# Designing a nanobody against a DUF1320 protein

The nanobody covers a largely helical surface of a DUF1320 domain-containing protein from Geobacteraceae, along with a loop between two helices. All structures and binding outcomes here come from computer models of the complex, not from experiments.

Target: MYCTLEDIKKSRVQEARLIQLTDDADTGEVNEEAVNGAISDAGEMIDGFLRGRYPLPLNPVPGLIRTIALDLATYGIYGLKPEFELPKLVGDRYQTSTKLLMRIQDGKMDLYEKDEPAQVQASGGPAFIQGTSVFTEERLKNF

Starting nanobody: EVQLVESGGGLVQAGGSLRLSCVASGIDLGLYVMAWYRQPPGNERDWVATIGLSMIRYADSVKGRFTVSRDNAKNTLYLQMNSLEPEDTATYYCWDFVHKIWGQGTLVTVSS

Predicted starting complex, target first:
């Protein structure tokens, strides 16, 4: 995950709007599962573009990637209710962020400064037990 | 530029089935939220179904009868329509949510 529900509420979609977009059960609350699903989809899309160029998941998460994740997740949330007008800014940010991911994927844009040492972090990766390297999850072939 | 072209419409008897296609060009269809709408004669366009990145939603009037899908290799969106009723008669459009582009539509006529 490259962003959080709180990030979305703070900078992208006010809580009242999130309720309108996600609360199919009429609970009066944000459907956190739906928002977290959109955040997860955004992270998987980012990973798909970056796989093979960067160790995944990214650590530390660059500010640009957090911004891209917010843009992708916000678009996904609006896509839950297409009967609502997609705000122009949300659509524009999605298209810009998708283009940035393509540029990063093609090597036309770097996530880290050229002389910055490689990031070596054990946290945020697949579960890794000392002396065992086990990928117990089957990868989703569609993303 | 983005273009959407629907096909597969026609005349069918009530209870029958049709599969509509929407071929996209100018975008990678798998990266975008897409939808089907329909416009009954003399009425406004009504939402039918949406296919997002991982989620699919249907209007209540078509749940259980219609299925949306896509084939990313052919850059094509599909609408499988089963158990058709005369009230399903409409021009069907595919819709690109972010680019706000409609196709030209394909007419479905369901006779009793």

Residues are numbered sequentially along each chain, not by an antibody scheme. Each trial mutates the baseline, the best nanobody so far.

## Trial 1

Val33 in the binder's CDR1 touches target Tyr75 and Gly79, and its backbone hydrogen-bonds to Tyr75. What does V33G do?

Prediction: It strongly destabilizes the complex, leaving no reliable binding arrangement. Glycine probably sacrifices packing and loosens the backbone.

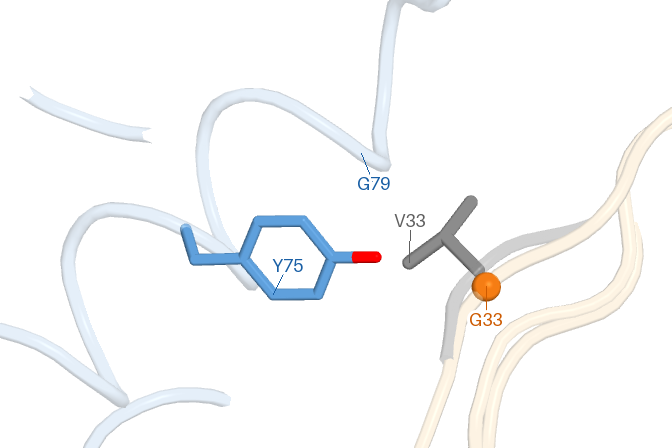
V33G overlaid on the baseline pose near Tyr75 and Gly79, with the old side chain gray, the new residue orange and target residues blue. In every panel, a dashed line is a polar contact in that particular model; some don't hold up in repeat predictions, and the text doesn't count them.

## Trial 2

Phe97 in CDR3 rests against target Tyr75, Tyr78, Gly79, Pro82 and Leu86. How does F97K fare?

Prediction: Binding is greatly reduced, and the binder's placement becomes uncertain. This baseline seems to depend on the ring's broad nonpolar contact.

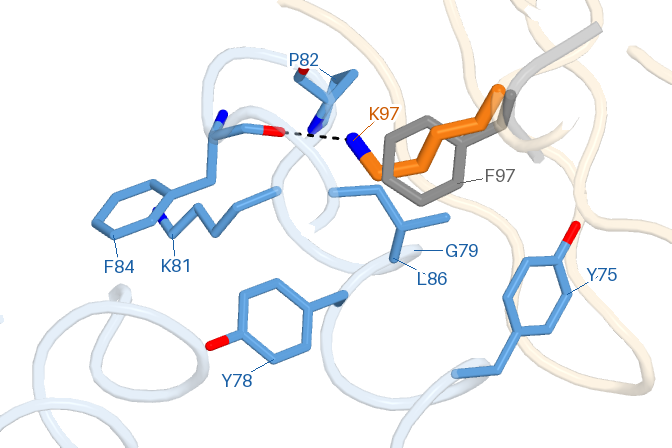
F97K with target Tyr75, Tyr78, Pro82 and Leu86.

## Trial 3

Lys100 in CDR3 forms a salt bridge with target Glu85 and hydrogen-bonds to the Leu86 backbone. What follows from K100L?

Prediction: The complex is severely destabilized, with no dependable pose. Leucine's side chain can make neither polar interaction, a likely cause.

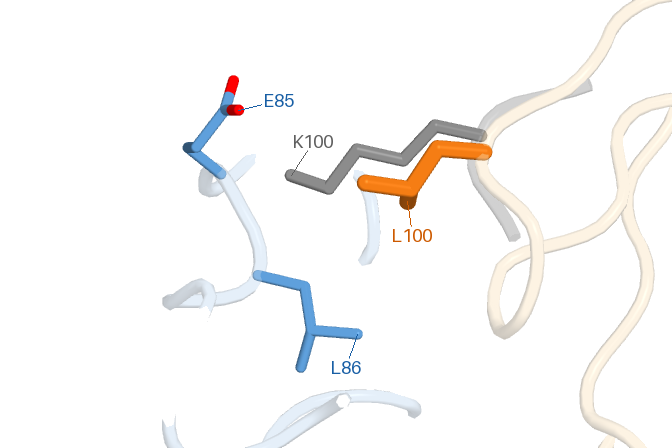
K100L overlaid on the baseline pose near target Glu85 and Leu86.

## Trial 4

Binder Val33 still meets target Tyr75 and Gly79. What does V33I do?

Prediction: Binding is greatly improved, and V33I enters the baseline. Ile33 keeps the Tyr75 packing and backbone bond, although it leaves Gly79 and binder Arg57 leaves target Lys81. The contacts do not explain the gain; the extra carbon may simply fit better.

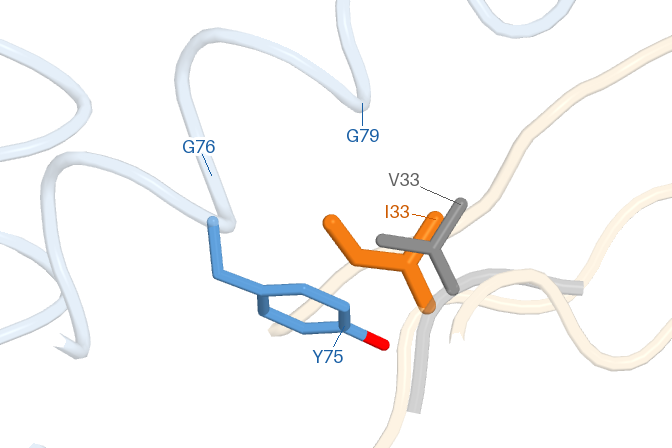
V33I with target Tyr75, Gly76 and Gly79.

## Trial 5

Val98 in CDR3 contacts target Tyr75, Leu86, Gly91 and Gln95. How does V98L compare?

Prediction: It stabilizes the complex and is carried forward. Leu98 retains those neighbors and adds Tyr94, suggesting that its longer reach fills this largely nonpolar site better.

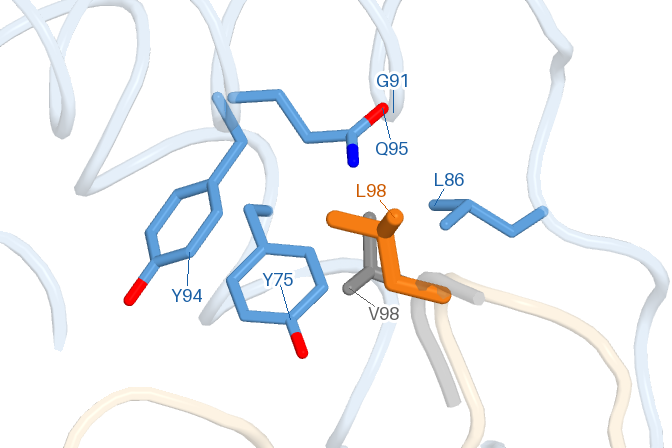
V98L with target Tyr75, Leu86, Tyr94 and Gln95.

## Trial 6

Gly52 in CDR2 has no lasting contact with the target. What happens with G52F?

Prediction: Binding is improved, so G52F joins the baseline. Phe52 lies against target Tyr75, Gly76 and Tyr94, plausibly burying unused aromatic surface. Binder Ser54 gains a backbone bond to Asp41 and binder Met55 reaches Gly79. Meanwhile binder Phe97 loses Tyr75 and Gly79, and Lys100 loses its salt bridge.

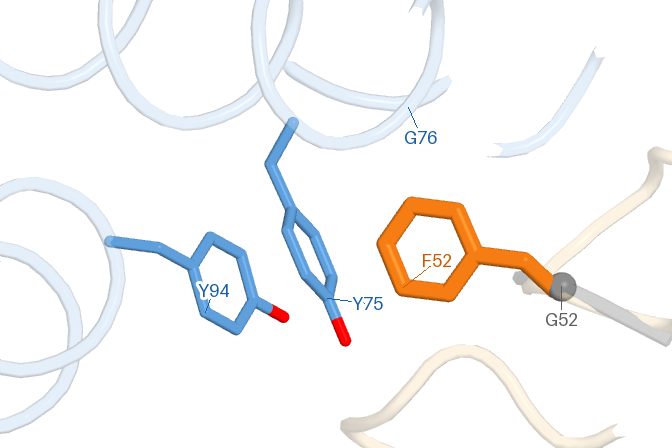
G52F with target Tyr75, Gly76 and Tyr94.

## Trial 7

Binder Leu98 touches target Tyr75, Leu86, Gly91, Tyr94 and Gln95. With Phe52 present, what does L98V do?

Prediction: The reversal destabilizes the complex, and leucine stays. Valine gives up Tyr94, and a new bond from binder Tyr37 to the target's Pro82 backbone apparently cannot compensate.

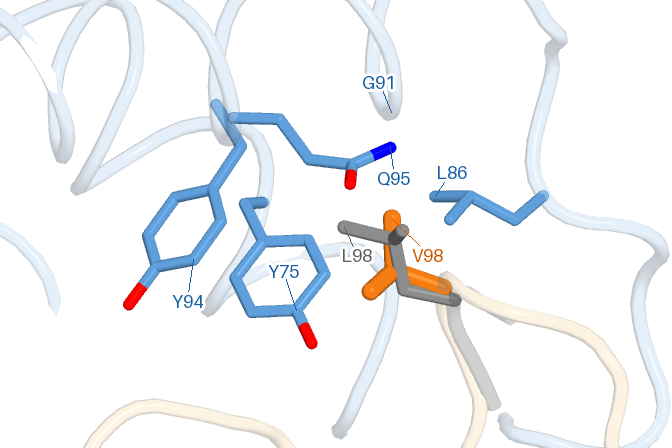
L98V with target Tyr75, Leu86, Tyr94 and Gln95.

## Trial 8

Arg57 in CDR2, initially paired with target Glu83, now forms a salt bridge with Asp24. It also touches Leu80 and hydrogen-bonds to its backbone. How does R57Y fare?

Prediction: Binding is sharply reduced. Tyr57 keeps only the Leu80 packing, and binder Met55 loses Gly79. The missing charge and hydrogen bond probably account for the drop.

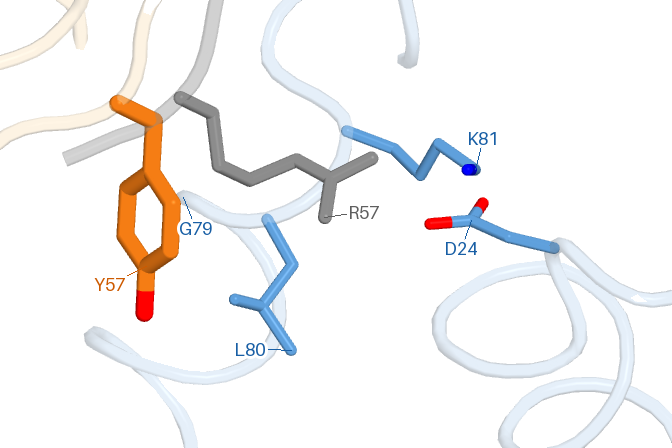
R57Y with target Asp24 and Leu80.

## Trial 9

Binder Phe97 now contacts target Tyr78, Pro82 and Leu86. What is the effect of F97W?

Prediction: The complex is destabilized, so Phe97 is retained. Trp97 adds packing with Tyr75 and Gly79 and bonds to the Pro82 and Phe84 backbones. These gains leave the result unexplained, though its bulk may strain the fit.

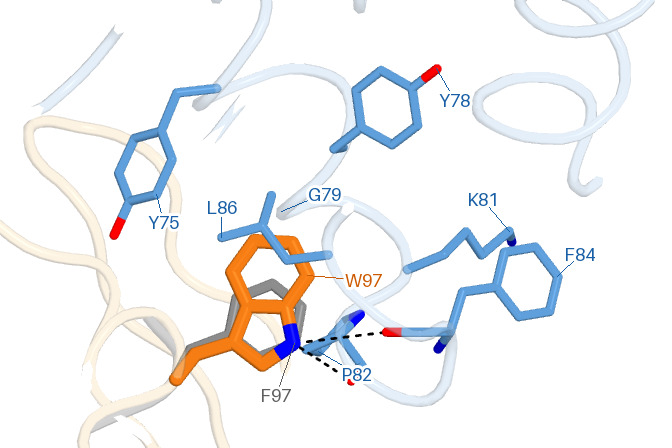
F97W near target Tyr78, Pro82, Phe84 and Leu86, with the old binder overlaid on the new pose.

## Trial 10

Binder Arg57 still engages target Asp24 and Leu80. What does R57W do?

Prediction: It markedly destabilizes the complex. Trp57 touches Leu80 without either polar link. Binder Phe97 regains Gly79, but Met55 loses it and Ser54 loses its backbone bond to target Asp41. As with tyrosine, a ring seems a poor substitute for arginine's charged tip.

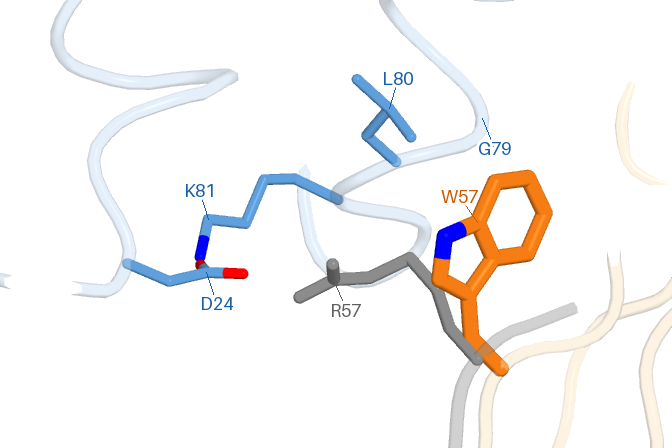
R57W with target Asp24 and Leu80.

## Trial 11

Binder Phe97 sits against target Tyr78, Pro82 and Leu86. How does F97K fare on the present baseline?

Prediction: Binding is improved, and F97K is adopted. Lys97 touches Leu86 and hydrogen-bonds to the Tyr78 and Phe84 backbones, while binder His99 loses its bond to target Gln95. Its amine likely suits the backbone carbonyls. Unlike in Trial 2, Ile33, Phe52 and Leu98 are present, and their packing may make the ring dispensable.

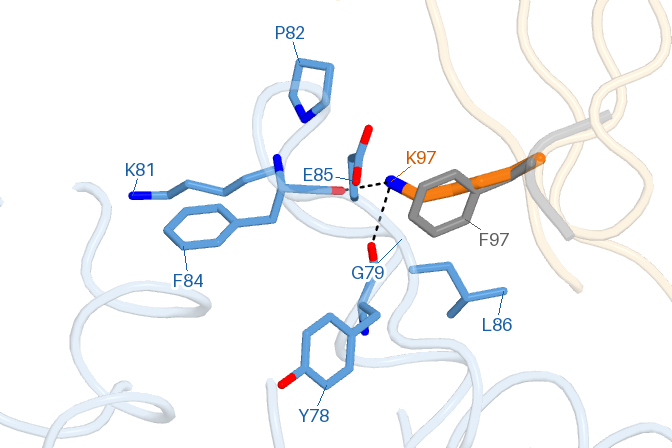
F97K with target Tyr78, Phe84 and Leu86.

## Trial 12

Binder Ile33 now touches target Gly79 as well as Tyr75, keeping its backbone bond to the tyrosine. What follows from I33W?

Prediction: Binding is greatly reduced. Trp33 keeps these contacts and reaches Pro82, while binder Lys97 trades its Tyr78 backbone bond for one to Pro82. The large ring may crowd the lysine.

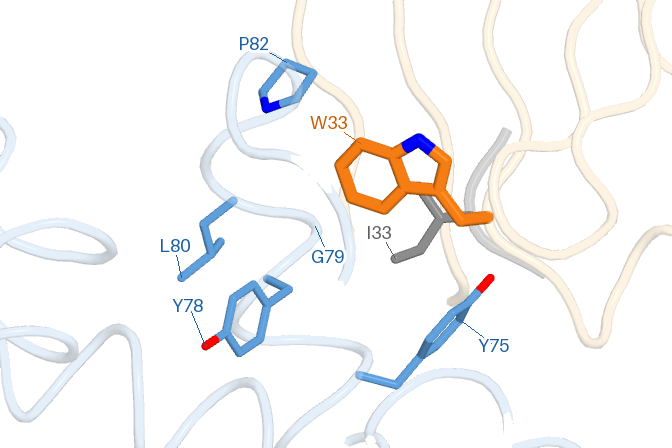
I33W with target Tyr75, Tyr78, Gly79 and Pro82.

## Trial 13

Thr50 in CDR2 only grazes target Gly79. What does T50Y do?

Prediction: The complex is strongly destabilized. Tyr50 presses against Gly79 and Pro82 and bonds to the Pro82 backbone, and binder His99 recovers its Gln95 bond. However, Lys97 again loses its bond to target Tyr78, suggesting that bulk here disturbs it.

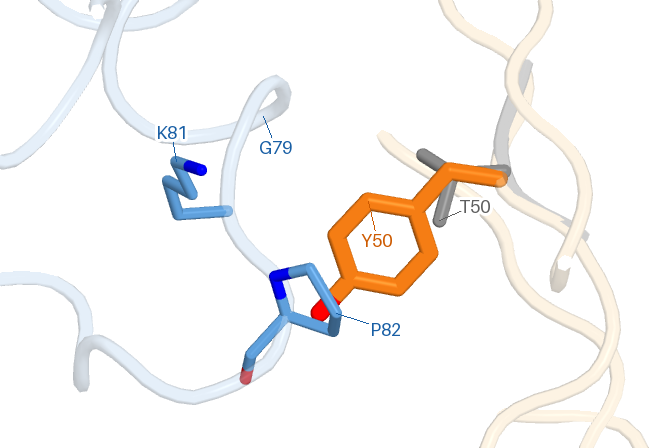
T50Y with target Gly79, Lys81 and Pro82.

## Trial 14

Ser54 in CDR2 hydrogen-bonds to target Asp41 through both backbone and side chain. How does S54N compare?

Prediction: Binding is essentially unchanged, and serine stays. Asn54 touches Asp41 and bonds to it and Glu44 but lacks the backbone bond, apparently an even trade.

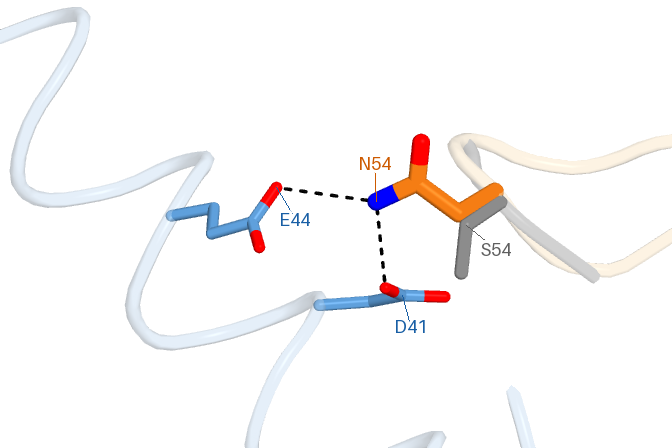
S54N with target Asp41 and Glu44.

## Trial 15

Tyr32 in CDR1 leans on target Tyr94. What is the effect of Y32F?

Prediction: Binding stays about the same, and tyrosine is kept. Phe32 makes the same contact, so the hydroxyl probably contributes little.

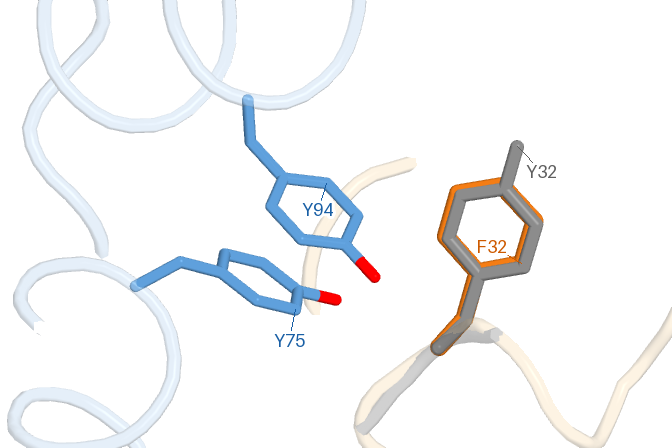
Y32F with target Tyr75 and Tyr94.

## What the target wants from a binder

The best design is V33I/G52F/F97K/V98L, with a confidently modeled interface and predicted binding far better than the starting nanobody's.

Final nanobody: EVQLVESGGGLVQAGGSLRLSCVASGIDLGLYIMAWYRQPPGNERDWVATIFLSMIRYADSVKGRFTVSRDNAKNTLYLQMNSLEPEDTATYYCWDKLHKIWGQGTLVTVSS

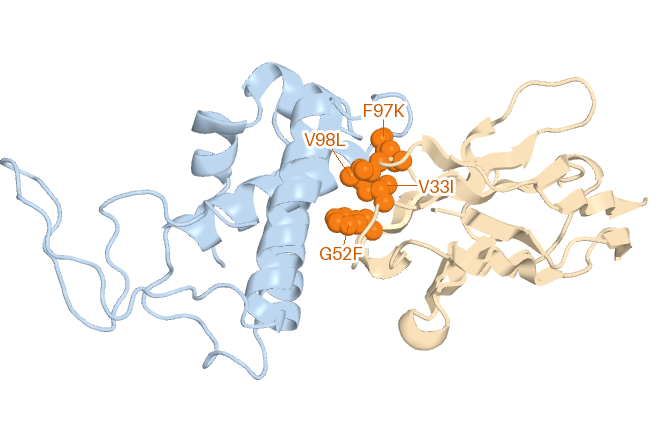
The final complex, with the target pale blue, the binder pale orange and side chains that differ from the start as orange spheres.

The predictions favor nonpolar side chains around target Tyr75 and Tyr94: isoleucine at binder position 33, phenylalanine at 52, leucine at 98 and either tested ring at 32. Once that packing is present, they favor lysine at 97, bonding to the target's Tyr78 and Phe84 backbones. Serine or asparagine at 54 suits target Asp41.

They also favor keeping binder Arg57 and Lys100, although neither is among the final model's main contacts and Lys100 was tested only at the start. They disfavor glycine at 33, rings at 57, and added bulk at 33 (tryptophan), 50 (tyrosine) or 97 (tryptophan) near target Gly79 and Pro82, where extra contacts accompany weaker predicted binding.